Side-chain changes in a minibinder for a YdhG-like protein

The surface that this binder covers on its target, a YdhG-like domain-containing protein, is a patch of strands and loops rich in tyrosine. Around it lie the target's N-terminal segment, loop lysines and arginines on a helix. The 93-residue minibinder meets this surface mainly with its second and third helices and the adjoining loops.

Target sequence: MRSNQTTPPNIDQYIAGFPVEVQALLQKIRMTIHQAAPGAEETISYQIPAFTLKGSYLIYFAAYKKHIGLYPAPRGSEEFKEELSAYAGGKGTVQFPLDKPIPLGLIKRIVKFRIKKNRERAEAGAKKKSSAKAKRRSNTK

Starting binder sequence: GLALEKLVNAPYPSPKALIRTLLELVVKIGKVKGPDNDNYERAMHALIDFLDDEDATVSEEERAIRDAVKAIREIVAEHPAAEKVLEEFVASQ

Here is the predicted structure of the unmutated complex.
């Protein structure tokens, strides 16, 4: 029989797997995301916390030994470029060191930016579906 | 090694399906001996950034896969416990 139960079923159980002081930081991040995204829903995706809003993924976070990762980080945006340069991470990721204050205000702004990007993406997707549907109807005759 | 090659070369319906599979693997590796390894974080970041990017091209997704696979190889070379996790994961697929 294969090993099977390493995926936490929810964010509560994900958080419970960390030291107490990390748990407090993760709860603050979790609550900050809810404040920035009223109506966001919690889930676990790929064994880490994720938030959806209106059926689309909004933001993910994960705890590591020395930092918390937040995804996706808007490093390409002029609004965030300078501020995010203070933090390690790759093209679309940001790392907040555990030995420094977690910048909850920045996280709130990132979440709001993500809501805007998801809205724009949904509008673009609706245009693509409308065009594809029209082409299909013209082809099915 | 060979286990990772088997996983990567298996048939998937899309590059995102492999990205999802690799991300599950990376998270399991991270639970074994702490996720403070730069390669663990590189693999996570390479993969998760493309989960929610519906505008990503197949080329961009394939590059993310290659970057993550390289990082996973380096983790496994450094950490025998991670190699065991990889082997068990591949066997479970």
């Amino acid at each position: 029989m294969r090993s099977n139960q390493t995926t936490p079923p929810n964010i509560d159980q994900y958080i419970a797997g960390f030291p107490v002081e990390v748990q407090a930081l993760l709860q603050k991040i979790r609550m900050t995301i809810h404040q920035a995204a009223p109506g966001a829903e919690e889930t676990i995706s790929y064994q880490i916390p994720a938030f959806t809003l209106k059926g689309s993924y909004l933001i993910y976070f994960a705890a590591y030994k020395k930092h918390i990762g937040l995804y996706p980080a808007p490093r390409g945006s002029e609004e965030f470029k300078e501020e995010l340069s203070a933090y390690a991470g790759g093209k679309g990721t940001v790392q907040f060191p555990l030995d420094k204050p977690i910048p909850l205000g920045l996280i709130k702004r990132i979440v709001k930016f993500r809501i805007k990007k998801n809205r724009e993406r949904a509008e673009a997707g609706a245009k693509k579906k409308s065009s594809a549907k029209a082409k299909r109807r013209s082809n099915t005759k | 090694g060979l286990a990772l090659e088997k996983l990567v070369n298996a048939p998937y319906p899309s590059p995102k399906a492999l990205i999802r599979t690799l991300l599950e693997l990376v998270v399991k590796i991270g639970k074994v001996k702490g996720p403070d390894n730069d390669n663990y974080e590189r693999a996570m970041h390479a993969l998760i950034d493309f989960l929610d990017d519906e505008d990503a091209t197949v080329s961009e997704e394939e590059r993310a896969i290659r970057d993550a696979v390289k990082a996973i190889r380096e983790i496994v070379a450094e950490h025998p416990a991670a190699e065991k996790v990889l082997e068990e994961f591949v066997a479970s697929q």

All structures and binding outcomes here are computed, not measured. Each trial makes one change to the parent sequence, meaning the best design so far, and is judged against it.

1. Problem: Is there any binding benefit from changing His45 to Phe? Solution: No benefit and no harm are predicted, so the parent sequence stays. On helix 3, histidine hydrogen-bonds to target Tyr71 and Gln95. Phenylalanine loses those bonds but packs more widely, reaching target Tyr64 and His67 as the pose shifts. The added packing may offset the loss.

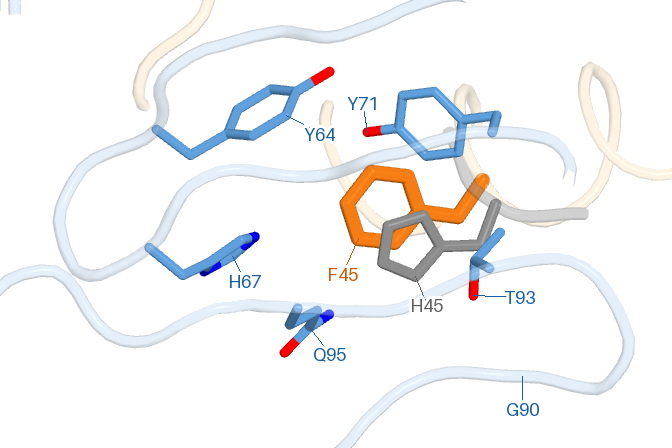
His45 to Phe, with the old side chain gray, the new one orange, and target residues including Tyr71 and Gln95 blue. Throughout, dashed lines are the polar contacts of just the one model drawn; only those that persist from model to model count as bonds in the text.

2. Problem: Is this binder improved by changing His45 to Val? Solution: It appears not; predicted binding worsens. No reliable pose emerges, but valine is probably too short to replace histidine against target Tyr71, Thr93 and Gln95.

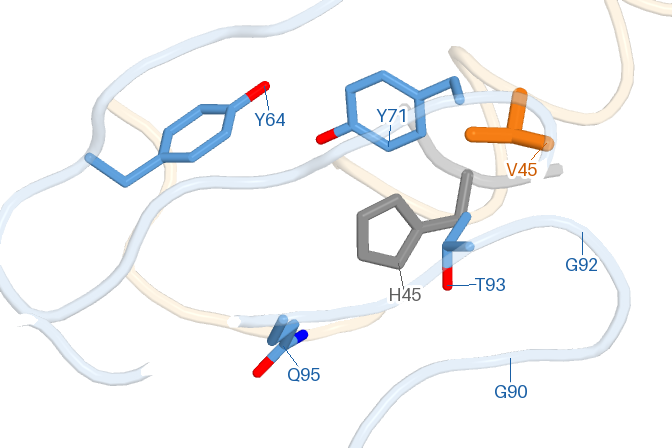
His45 to Val, with target Tyr71, Thr93 and Gln95.

3. Problem: Predict the outcome of Arg20 to Trp on complex formation with the target. Solution: Complex formation is predicted to be disfavoured. Arginine, on helix 2, lies against target Tyr46 and hydrogen-bonds to it. The variant cannot be placed with confidence; a bulky, rigid ring may fit poorly where a flexible chain fits.

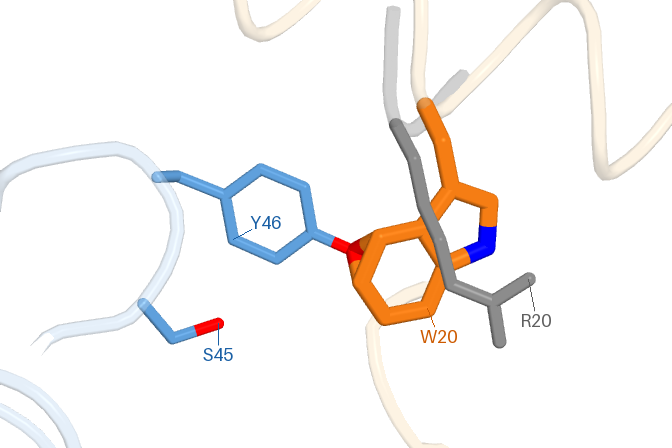
Arg20 to Trp, with target Ser45 and Tyr46.

4. Problem: Does Tyr40 to Ile bring any binding benefit? Solution: None. It is a predicted liability. This helix 3 tyrosine rests against target Tyr64. The variant's pose is uncertain, but the smaller isoleucine plausibly cannot reproduce that aromatic contact.

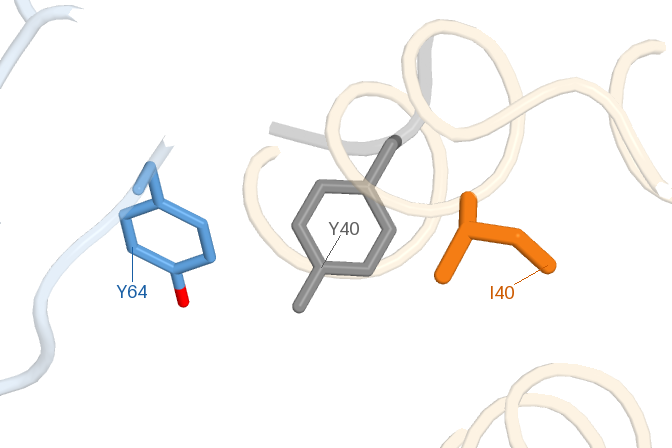
Tyr40 to Ile, with target Tyr64.

5. Problem: Is the binder improved by Asp52 to Lys? Solution: It appears not; modelled binding weakens. In the loop after helix 3, aspartate touches target Tyr57 and forms salt bridges with target Arg114 and Arg121. Lysine yields no dependable pose, perhaps because those arginines repel its positive charge.

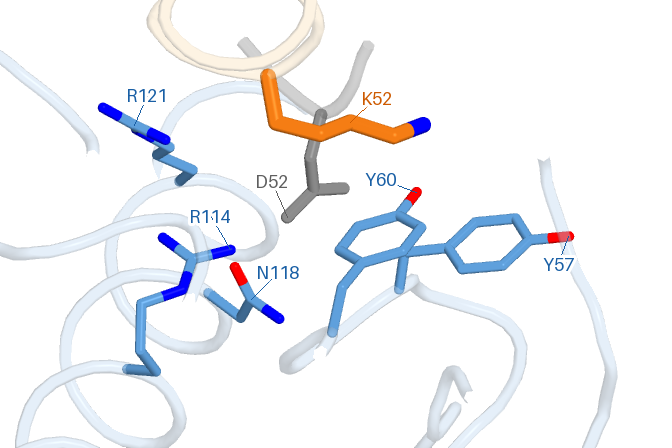
Asp52 to Lys, with target Tyr57, Arg114 and Arg121.

6. Problem: How does Leu23 to Ile affect complex formation? Solution: It is predicted to be disfavoured. Leucine, on helix 2, packs against target Tyr46, while the variant has no well-defined placement. Both residues are hydrophobic, so side-chain shape or isoleucine's weaker preference for helices may be responsible.

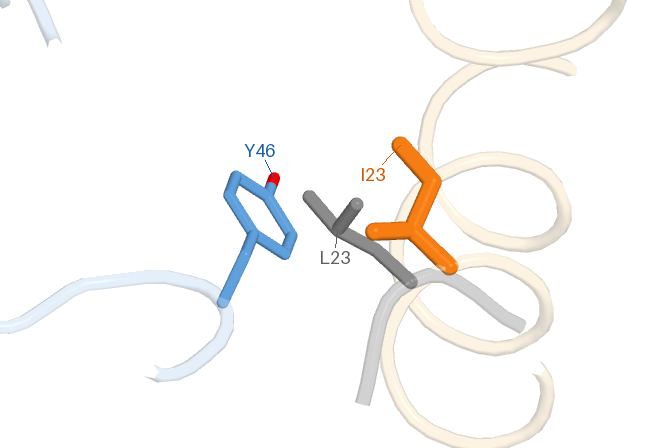
Leu23 to Ile, with target Tyr46.

7. Problem: Is there any binding benefit from Lys31 to Leu? Solution: Yes, a predicted benefit. Lysine, on helix 2, hydrogen-bonds to the backbone of target Thr6. Leucine instead nestles against target Gln5, Thr6, Thr7 and Gln47, suggesting that packing is worth more here than that bond. The pose also shifts: binder His45 gains a hydrogen bond to target His67, and binder Arg20 stops packing against target Tyr46. Leu31 joins the parent sequence.

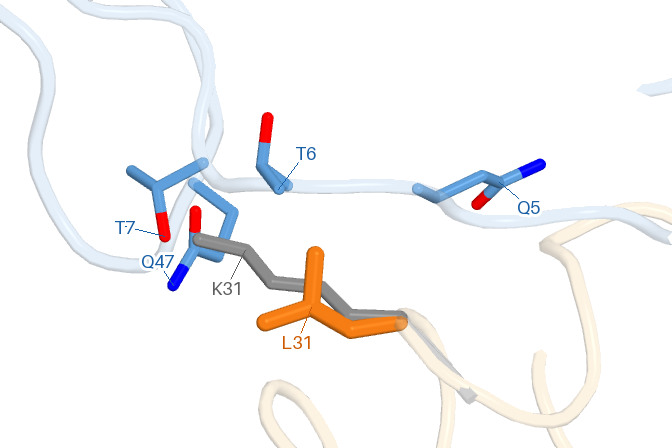
Lys31 to Leu, with the old binder laid onto the new pose beside target Gln5, Thr6, Thr7 and Gln47.

8. Problem: Is this binder improved by changing its Ile48 to Met? Solution: It appears so, and the predicted gain is large. In the parent sequence this helix 3 isoleucine contacts target Tyr71, whereas methionine reaches both Tyr60 and Tyr71. Its longer, flexible chain probably fits these rings better. Nearby, binder Asp49 gains a backbone hydrogen bond with target Gly92, and binder Phe50 meets target Lys91. Met48 is carried forward.

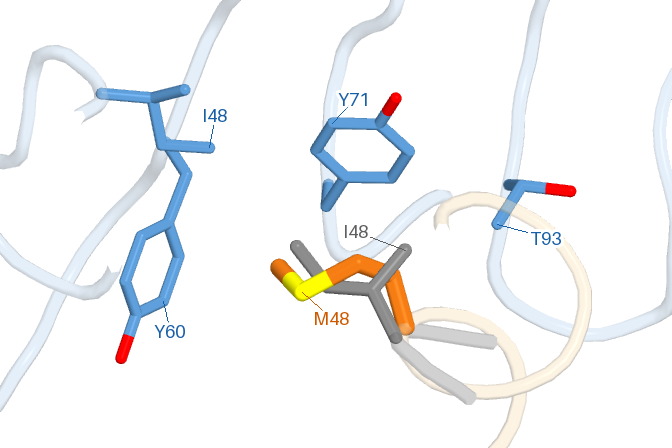
Binder Ile48 to Met, with the target's Ile48, Tyr60, Tyr71 and Thr93.

9. Problem: Predict the effect of Asp53 to Glu on complex formation. Solution: It is predicted to leave complex formation about the same, and Asp53 stays. This loop residue trades a salt bridge with target Lys91 for simple packing, while binder Leu51 gains contact with target Tyr60. The differences may cancel.

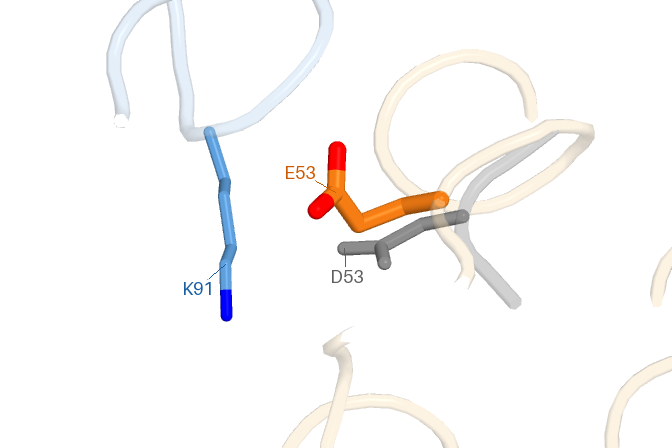
Asp53 to Glu, with target Lys91.

10. Problem: Does Met48 to Pro offer any binding benefit? Solution: None. It is predicted to be a severe liability. The variant has no trustworthy pose. Proline lacks methionine's reach toward target Tyr60 and Tyr71 and, having no backbone amide hydrogen, probably disturbs helix 3 as well.

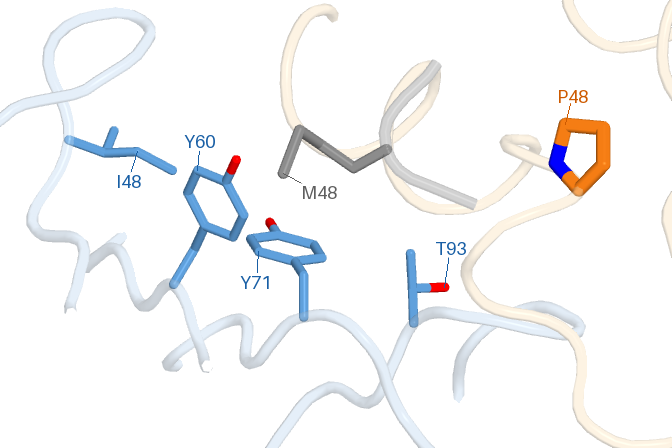
Met48 to Pro, with the variant laid onto the earlier pose beside target Tyr60 and Tyr71.

11. Problem: Is the binder improved by His45 to Asp? Solution: It appears not; predicted binding worsens greatly. Histidine now packs against target Tyr64, Tyr71 and Gln95 and hydrogen-bonds to His67 and Tyr71. Aspartate bonds instead to target Thr93 and the Gly90 backbone, and binder Asp49 loses its backbone bond with target Gly92. A short, charged side chain seems ill suited to this aromatic patch, even with new hydrogen bonds.

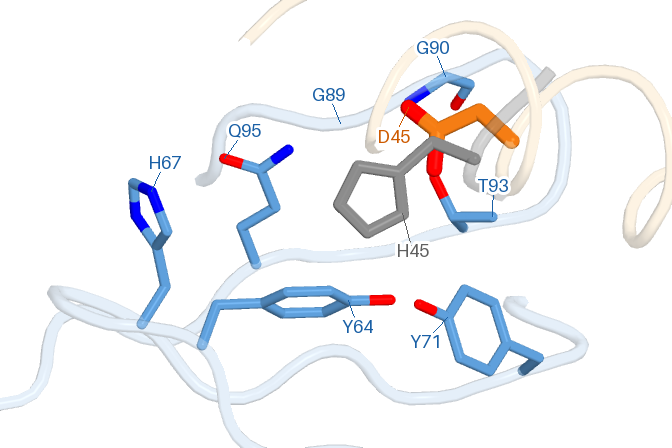
His45 to Asp, with target His67, Tyr71, Gly90 and Thr93.

12. Problem: What does Val27 to Gly do to complex formation? Solution: Complex formation is predicted to be favoured. Valine, on helix 2, sits against target Tyr46 and Gln47, which glycine only grazes, so the local contacts do not explain the gain. Removing bulk may let the binder settle differently: its Leu51 gains contact with target Tyr60, and its Asp52 gains a backbone hydrogen bond to target Arg121. Gly27 enters the parent sequence.

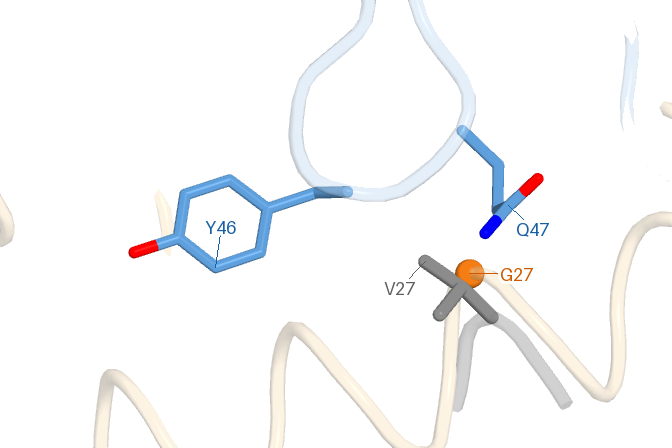
Val27 to Gly, with target Tyr46 and Gln47.

13. Problem: Is there any binding benefit from Leu23 to Asp? Solution: None. It is a computed liability. Aspartate still touches target Tyr46, but a charged carboxylate is presumably a poorer partner for the ring than leucine's hydrocarbon surface.

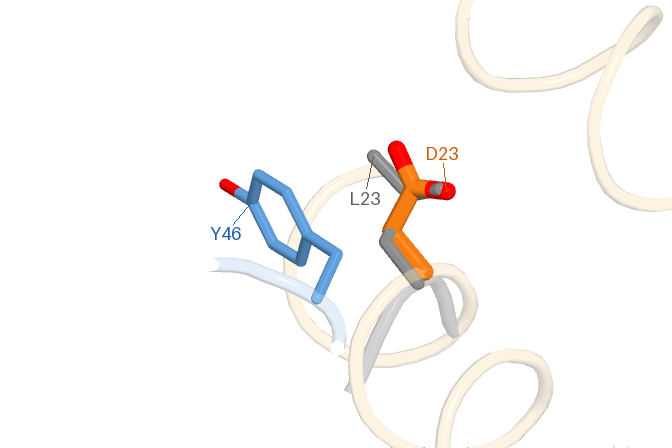
Leu23 to Asp, with target Tyr46.

14. Problem: Is this binder improved by His45 to Leu? Solution: It appears not; predicted binding hardly moves, and His45 stays. Leucine gives up the hydrogen bonds to target His67 and Tyr71 but packs against Tyr71, Thr93 and Gln95. Binder Glu41 picks up hydrogen bonds to target His67 and Gln95, which may compensate. As with phenylalanine, enough uncharged bulk seems to serve.

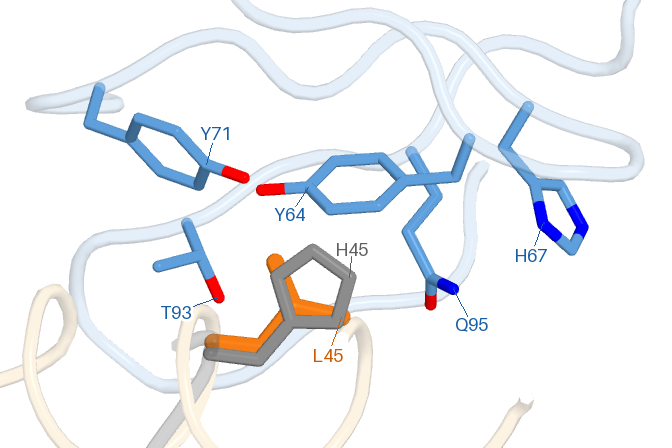
His45 to Leu, with target His67, Tyr71, Thr93 and Gln95.

15. Problem: Predict the outcome of Asp52 to Ala on complex formation. Solution: It is expected to be essentially unaffected, so Asp52 stays. Alanine keeps contact with target Pro72 but loses the salt bridges to Arg114 and Arg121. Backbone hydrogen bonds gained elsewhere, with target Lys65 and Gly92, may make up for them. Given the earlier lysine result, avoiding positive charge here seems to matter more than supplying negative charge.

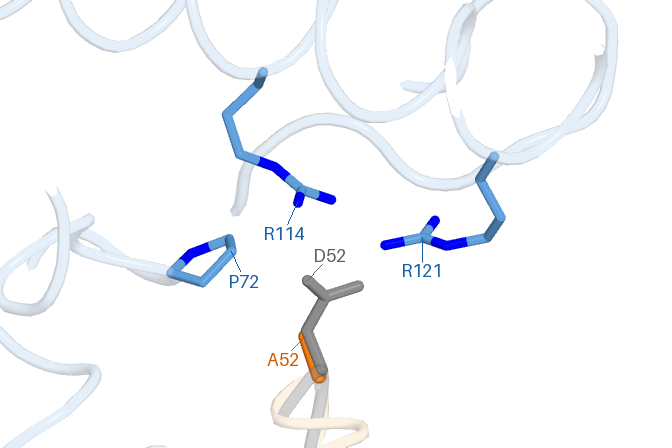
Asp52 to Ala, with target Pro72, Arg114 and Arg121.

16. Problem: Does Glu54 to Arg bring any binding benefit? Solution: Neither benefit nor harm is predicted, and Glu54 stays. This loop position still touches target Arg121, but a salt bridge gives way to neighbouring like charges. The contacts do not explain why that is tolerated.

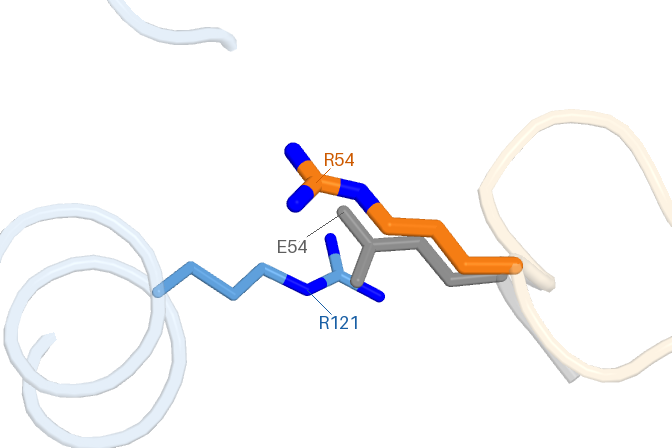
Glu54 to Arg, with target Arg121.

The best design of the series combines Lys31 to Leu, Ile48 to Met and Val27 to Gly. It ranks far above the start in predicted binding, and its interface is modelled with confidence.

Final binder sequence: GLALEKLVNAPYPSPKALIRTLLELVGKIGLVKGPDNDNYERAMHALMDFLDDEDATVSEEERAIRDAVKAIREIVAEHPAAEKVLEEFVASQ

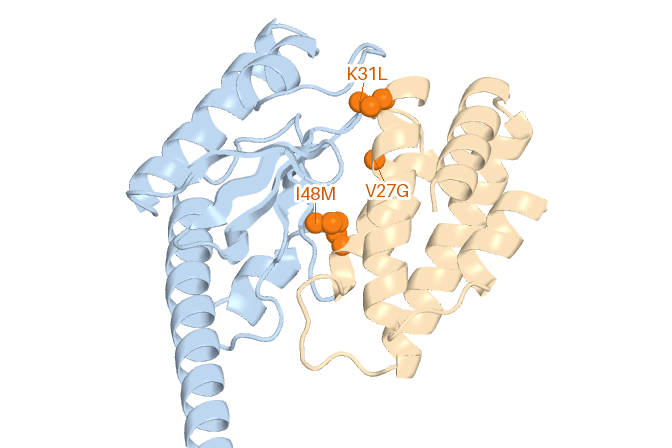
The whole final complex, with the target pale blue, the binder pale orange and the side chains that differ from the start as orange spheres.

Against this target, the predictions favour a binder whose helix 3 covers the tyrosine patch with sizeable, uncharged side chains. Binder Met48 spans target Tyr60 and Tyr71, binder Tyr40 meets target Tyr64, and position 45 accepts histidine, phenylalanine or leucine. On helix 2, they favour Leu23 against target Tyr46, Leu31 against the target's N-terminal segment, and glycine over valine at 27. The salt bridges from binder positions 52 to 54 each appear dispensable when removed singly. The choices predicted to weaken binding, and so to avoid, are tryptophan at 20, isoleucine or aspartate at 23, isoleucine at 40, valine at 45, lysine at 52 and, above all, aspartate at 45 and proline at 48.